Reading a nanobody interface, one round at a time

The target is the molybdopterin synthase sulfur carrier subunit from Alteromonas sp. KUL49.

Target sequence: MLVIKTFAQVREVSGEGELEFSLDAHKTIADVLLSLKAKNDKWALALDGTVICAKNQQLCTPDTPIAAGDEVAFFPPVTGG

Starting binder, a nanobody (VHH) numbered sequentially from its first residue: QVQLVESGGGLVQAGDSLRLSCAASGLTFSTSTMGWFRQAPGREREFVASINRYGTIIYGTDSVKGRFAISRDNAKNTMYLQMNSLKPEDTAVYYCAASDPNSYYFLFAYWGQGTQVTVSS

Computed backbone of the complex, before any changes:
Amino acid sequence: MLVIKTFAQVREVSGEGELEFSLDAHKTIADVLLSLKAKNDKWALALDGTVICAKNQQLCTPDTPIAAGDEVAFFPPVTGG
Amino acid sequence: QVQLVESGGGLVQAGDSLRLSCAASGLTFSTSTMGWFRQAPGREREFVASINRYGTIIYGTDSVKGRFAISRDNAKNTMYLQMNSLKPEDTAVYYCAASDPNSYYFLFAYWGQGTQVTVSS
């Protein structure tokens, strides 16, 4: 299991600030993003813009590998607010 | 420079209808995704509805879906929120928001100053 956290407009539009996520066959954060975008229309919208990723509170890229117990965060670029 | 100006707010009774407008200038309105958010005192800002360039509509919650209708008029650079069967819990400041189709920022980069909607029981 992963813990997914969202902030700012990603949280507001998706409606989910924190959720548990089954690791399954997901290998990278990009895999997680694809699954979240397919979850429903609000998630597709929330992740449609530029999205910043962090794993275990360190900024990272979507090609970053994931493992069980990881915390993955998604949020918009931090500018102008 | 982008300006978004909300109008149409006011004080109404539960069960009433109200139509909000958002007049936009300084952006390519026809290609922007437009949205409504609201914030009640002491609460976090809440996504109400969006409408993209193709007219695809997303509503934030089931309680809004079926009572509220978002629309856009690209010829007038204006977005609307028709609010029917208003309830006291709809009381909030309603904000218009717009994407910037030429930017990599948030989905909603531009914001209006808001219009107050108050629904008395």

Every structure and every binding outcome described here is a computer prediction; nothing was measured.

Round 1. The starting design is the first running best. What happens with two edits, Y to W at position 59 in CDR2 and Y to N at position 105 in CDR3?

Result: predicted affinity rises, and both edits are carried forward. W59 makes the same slight contact with target K42 that Y59 made. Y105 only grazed T50 and P77, whereas N105 rests properly against P77, and the neighboring L107 gains contact with A46. The smaller N may let the loop sit closer, but the two edits were not separated.

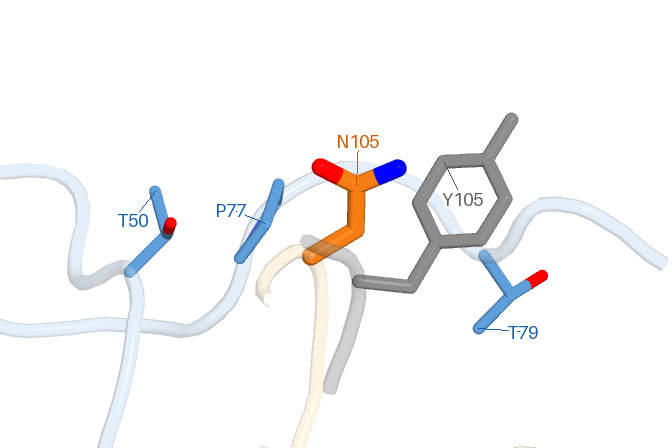
Y to N at position 105, with the old side chain in gray, the new one in orange and target residues T50, P77 and T79 in blue. Here and below, any dashes link polar atoms that lie close in one sampled model; a bond that most other predictions lack is treated as absent in the text.

Round 2. What do I to H at position 58 in CDR2 and Y to T at position 104 in CDR3 do to the running best?

Result: predicted affinity falls steeply, so neither edit is kept. I58 lies against D41, K42 and L45 of the target. Y104 covers G49 and holds T50 through hydrogen bonds from its own backbone. With both edits, the model no longer finds a placement it trusts. H is more polar than I and T is smaller than Y, so either could weaken these contacts; the pair cannot say which matters more.

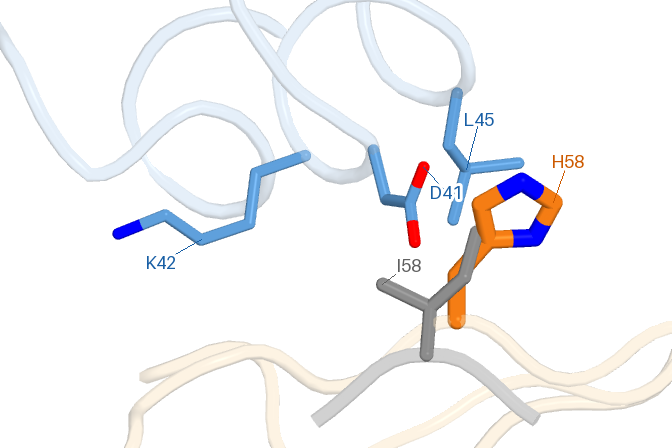
I to H at position 58, near target residues D41, K42 and L45.

Round 3. Can position 50 in CDR2 take a much larger side chain, S to W?

Result: no, predicted affinity drops a long way and the running best is unchanged. S50 only brushes L45 on the target, and the W50 version has no reliable predicted placement. Since this is a single edit, the loss belongs to it. The likely reason is size: W is far bulkier than S.

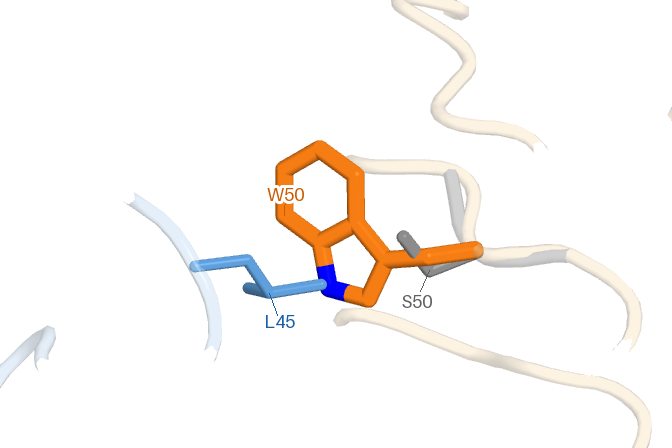
S to W at position 50, near target residue L45.

Round 4. What if two CDR2 positions both become V, with S to V at position 50 and I to V at position 58?

Result: predicted affinity falls, though less severely than in the previous round, and the running best stays. V50 gains a fuller contact with L45, and V58 keeps I58's contacts with D41, K42 and L45. Elsewhere, Y104 loses one of its backbone hydrogen bonds to T50, and L107 loses A46. The local gain may have cost contacts in CDR3, but this round alone cannot assign the blame.

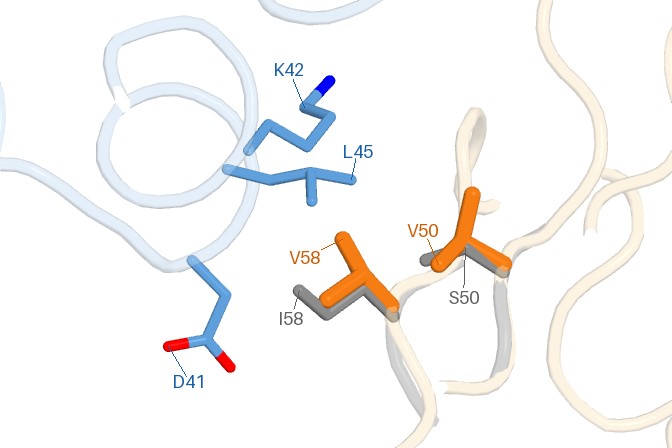
I to V at position 58 and S to V at position 50, near target residues D41, K42 and L45.

Round 5. How does the running best respond to a charge in CDR3, L to E at position 107?

Result: predicted affinity falls sharply, and the edit is dropped. L107 sits on V13, L45 and A46, an apolar patch of the target. With E107 the model loses confidence in the complex. A negative charge is probably a poor match for such a greasy surface.

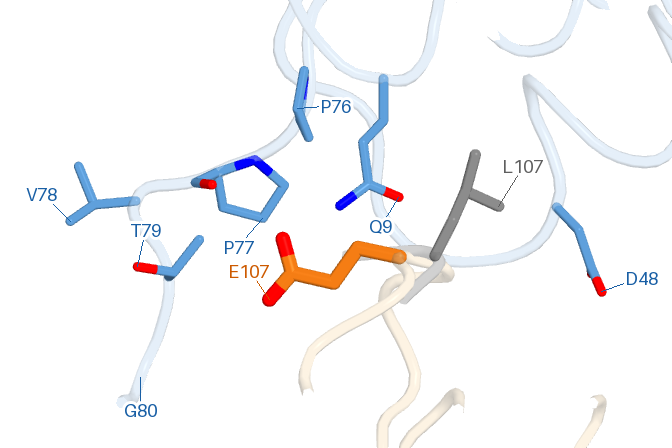
L to E at position 107, laid onto the earlier design's pose, with target residues including Q9, D48, P76 and P77.

Round 6. What follows from four edits at once: I to N at position 58 in CDR2, and Y to H at position 104, L to Y at position 107 and F to T at position 108, all in CDR3?

Result: a large fall in predicted affinity, and the running best holds. The edits touch the I58 contacts with D41, K42 and L45, the Y104 contacts with G49 and T50, the L107 patch, and F108, which lies on Q9 and bonds to it through its backbone. No dependable placement remains. Several apolar side chains became more polar together, a plausible cause, but no single edit can be blamed.

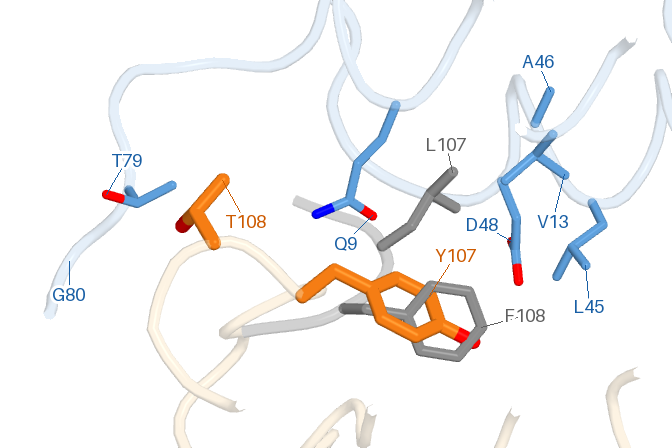
L to Y at position 107 and F to T at position 108, laid onto the earlier design's pose, with target residues including Q9, V13, L45 and A46.

Round 7. Is the ring at position 108 in CDR3 needed, or will F to V do?

Result: predicted affinity falls far, so F108 stays. In the running best, F108 covers Q9 and its backbone hydrogen-bonds to the same residue. V108 is still apolar, yet the model cannot place the complex with confidence. The loss of aromatic bulk is the likeliest reason.

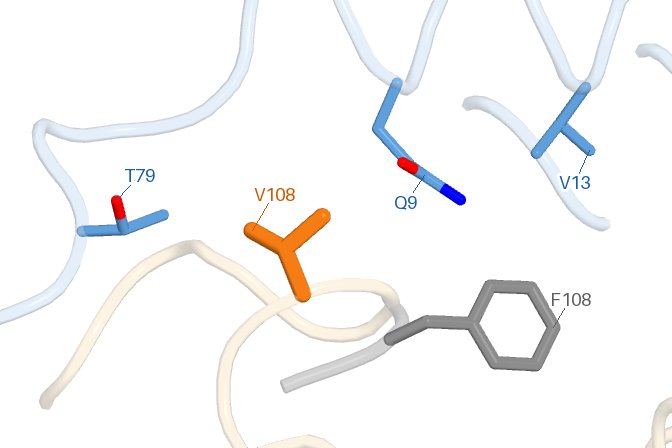
F to V at position 108, near target residues Q9, V13 and T79.

Round 8. What do S to E at position 50 in CDR2 and three CDR3 edits, Y to R at position 104, F to W at position 106 and L to F at position 107, do together?

Result: predicted affinity is much lower, and all four are set aside. S50 touched L45 lightly, Y104 held G49 and T50, F106 lay across P76, V78, T79 and G80, and L107 covered V13, L45 and A46. None of these contacts can be relied on afterwards. Two new charges and two altered apolar residues arrive together, so their effects cannot be untangled.

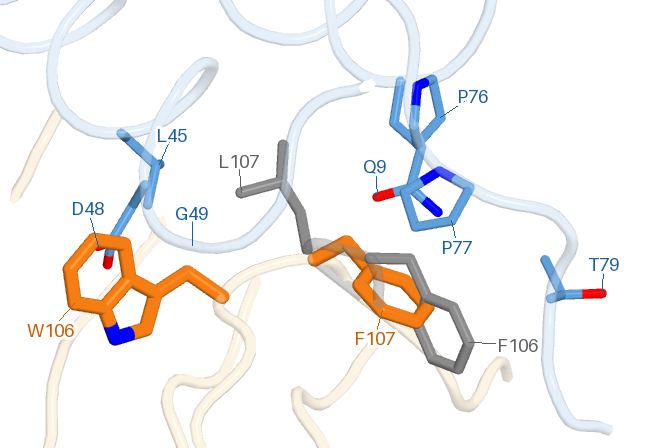
F to W at position 106 and L to F at position 107, laid onto the earlier design's pose, with target residues including Q9, L45, P76 and P77.

Round 9. Does L to E at position 107 fare differently when N to Y at position 105, also in CDR3, accompanies it?

Result: it does not; predicted affinity again falls a long way and the running best remains. N105 had rested on P77, and L107 on V13, L45 and A46. The pair has no trustworthy placement. E107 failed alone in round 5, so its charge probably accounts for much of this, while the effect of Y105 stays hidden.

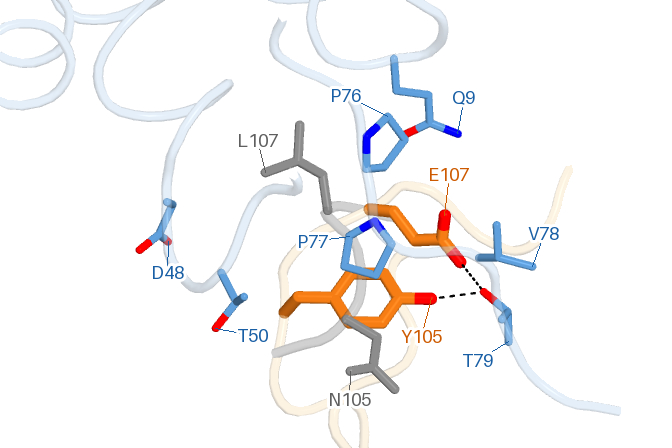
L to E at position 107 and N to Y at position 105, with target residues including Q9, T50, P76 and P77.

Round 10. How does the running best take four CDR3 edits: Y to S at position 104, N to F at position 105, L to W at position 107 and F to H at position 108?

Result: predicted affinity falls heavily, and nothing is carried forward. The edits cover the contacts with G49 and T50, with P77, with the V13, L45 and A46 patch, and with Q9. The model gives no firm placement for the new loop. Position 108 already proved sensitive on its own, so losing F there may contribute, but the other three edits are not isolated.

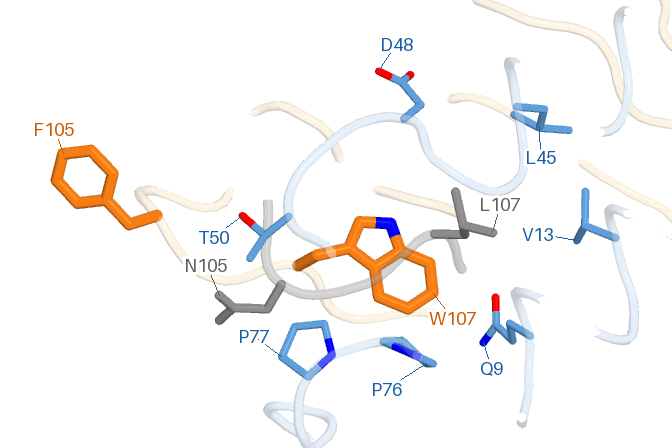
L to W at position 107 and N to F at position 105, laid onto the earlier design's pose, with target residues including V13, L45, T50 and P77.

Round 11. What comes of S to L at position 50 in CDR2 with Y to H at position 104, F to V at position 106 and F to V at position 108 in CDR3?

Result: another large drop in predicted affinity, leaving the running best as it was. Two aromatic residues go at once: F106, which covered P76, V78, T79 and G80, and F108, which covered Q9. Confidence in the placement disappears. F to V at position 108 was enough to do this in round 7, so the round says little about the other three edits.

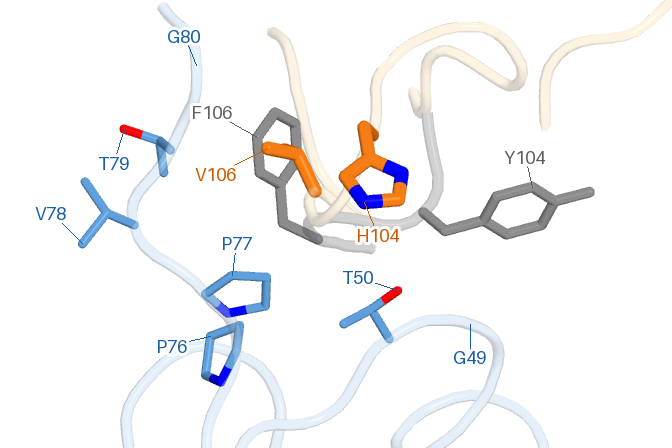
Y to H at position 104 and F to V at position 106, laid onto the earlier design's pose, with target residues including G49, T50, P76 and P77.

Round 12. What does I to V at position 58 in CDR2 do by itself?

Result: predicted affinity rises, and V58 joins the running best. V58 touches D41, K42 and L45, just as I58 did, so the contacts do not explain the gain. The comparison with round 4 is useful: V58 helps alone but not beside V50, which points to S to V at position 50 as the costly half of that pair.

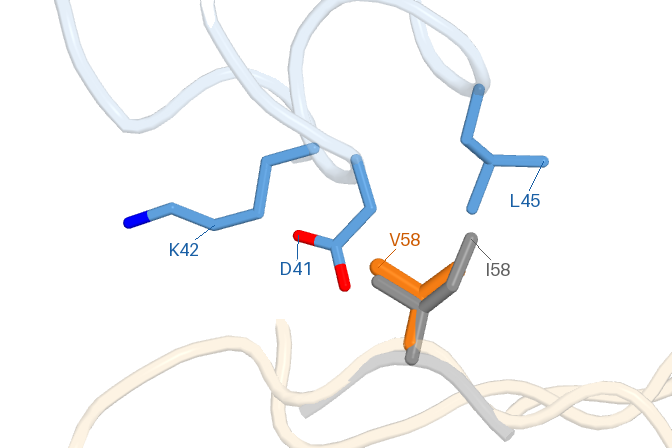
I to V at position 58, near target residues D41, K42 and L45.

Round 13. With V58 now in place, what does V to D at the same position do?

Result: predicted affinity falls steeply, and V58 is retained. V58 lies against D41, K42 and L45, and D58 leaves the model without a reliable placement. A negative charge beside L45 and the like-charged D41 is the probable problem.

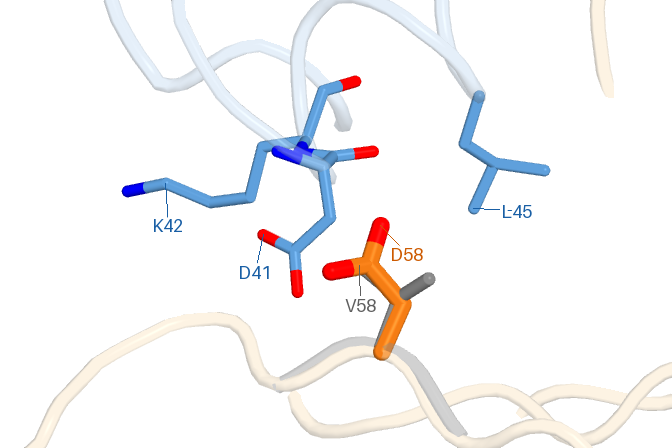
V to D at position 58, laid onto the earlier design's pose, near target residues D41, K42 and L45.

Round 14. Can L107 in CDR3 become a larger apolar residue, L to F?

Result: predicted affinity falls, plainly but not drastically, and L107 stays. The complex is still placed, but F107 touches only L45 where L107 also reached V13 and A46, and Y104 loses its backbone hydrogen bonds to T50. The ring's extra size may disturb the loop.

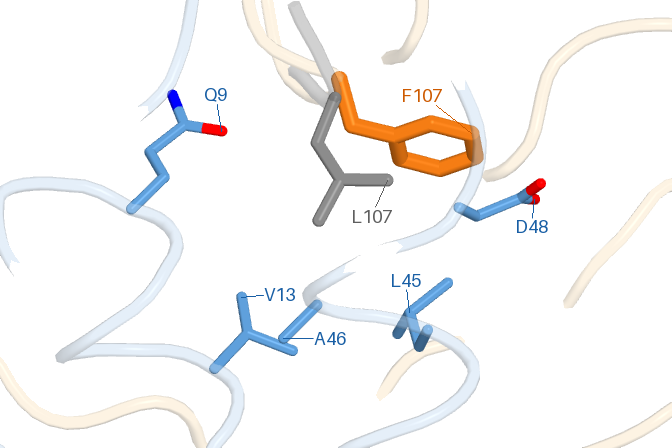
L to F at position 107, near target residues including V13, L45, A46 and D48.

Round 15. What do four edits do together: S to A at position 50 in CDR2, and Y to H at position 104, F to I at position 106 and L to V at position 107 in CDR3?

Result: predicted affinity rises, and all four enter the running best. A50 still brushes L45, and H104 keeps the backbone hydrogen bonds to T50. I106 now rests on Q9 and P76, where F106 had only light contact with P76 and P77. V107 gives up V13 and A46 but keeps L45 and adds D48. N105 gains a backbone hydrogen bond to T50, and F108 now covers V13 and L45. Smaller side chains at 106 and 107 may let the loop settle better, though no edit was tested alone.

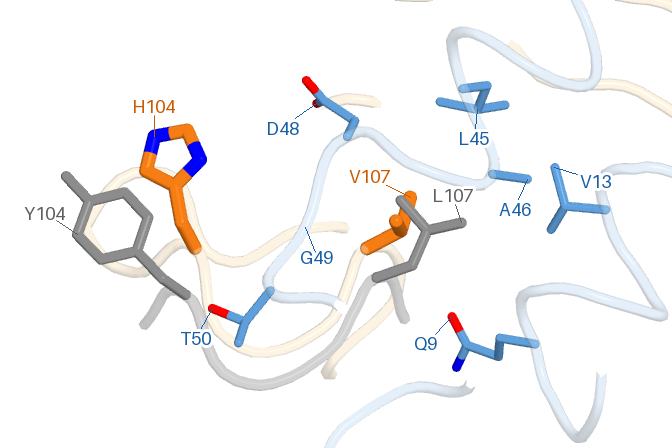
L to V at position 107 and Y to H at position 104, with target residues including V13, L45, D48 and T50.

Round 16. What if two positions return to their starting residues, W to Y at position 59 in CDR2 and H to Y at position 104 in CDR3?

Result: predicted affinity falls far, and W59 and H104 stay. The edited residues keep their own contacts: Y59 grazes K42, and Y104 bonds to T50 through its backbone. The losses are nearby, in N105's hydrogen bond to T50 and F108's contact with V13. Those may matter, but they hardly explain so large a drop, and the two edits are not separated.

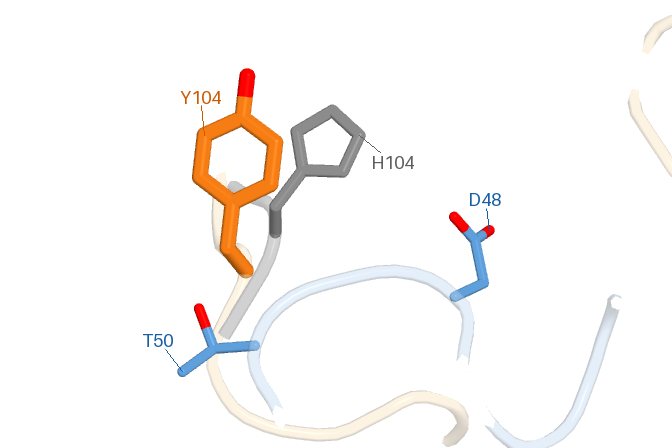
H to Y at position 104, near target residues D48 and T50.

Round 17. How does the running best respond to I to P at position 57 and W to Y at position 59 in CDR2, with N to Y at position 105 and I to F at position 106 in CDR3?

Result: predicted affinity falls, and the running best stands. P57 and Y59 keep their slight contacts with D41 and K42. Y105 gains T50, V51 and P77 but loses N105's backbone hydrogen bond, while F106 moves from Q9 and P76 to L45 and D48. In the framework, F37 shifts from V13 to E12 and F47 loses L45, and H104 loses one bond to T50. The bulkier rings probably displace contacts that were already good, though the edits cannot be ranked.

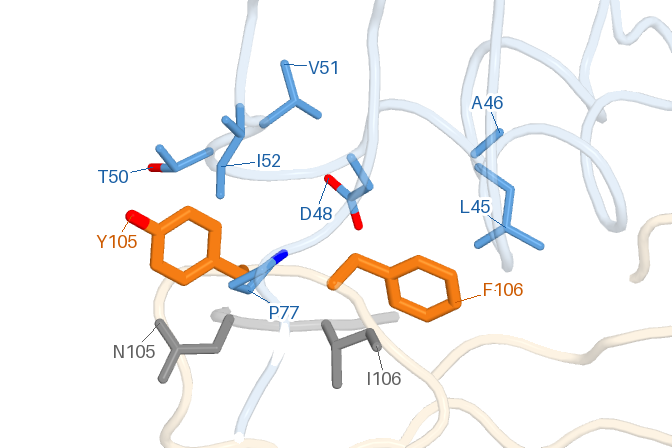
I to F at position 106 and N to Y at position 105, with target residues including L45, D48, T50 and P77.

The overall best is the design from round 15, with predicted affinity far above the start. It carries A50, V58, W59, H104, N105, I106 and V107.

Final binder: QVQLVESGGGLVQAGDSLRLSCAASGLTFSTSTMGWFRQAPGREREFVAAINRYGTIVWGTDSVKGRFAISRDNAKNTMYLQMNSLKPEDTAVYYCAASDPNSHNIVFAYWGQGTQVTVSS

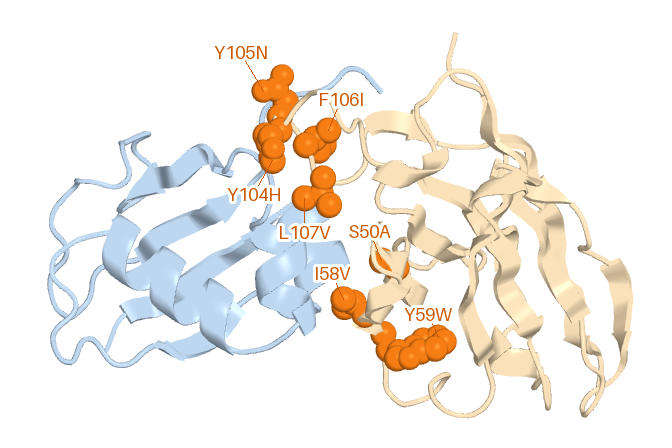
The whole final complex, target in pale blue and binder in pale orange, with the side chains that differ from the start as orange spheres.

What does this target want from a binder? The predictions favor apolar side chains over its V13 and L45 patch. F108 is the clearest case: V alone fails there, and T and H fail in company. Position 107 suits a modest apolar residue, L or V; E fails alone, and F is worse. Position 58 wants V or I against D41, K42 and L45, and D should be avoided. Position 50 is best kept small, as S or A, since W fails and V appears costly. At the loop's tip, backbone hydrogen bonds from 104 and 105 to T50 accompany the best design. H104, N105, I106 and W59 are favored only in combination, so their separate worth is open. The framework was never edited, but its predicted role is consistent: F37 and F47 cover the apolar patch, E44 pairs with R11, R45 pairs with E12, and the backbone of G60 bonds to K42. Keeping those charges matched, and keeping new charge and excess bulk off the apolar patch, is what the predictions support.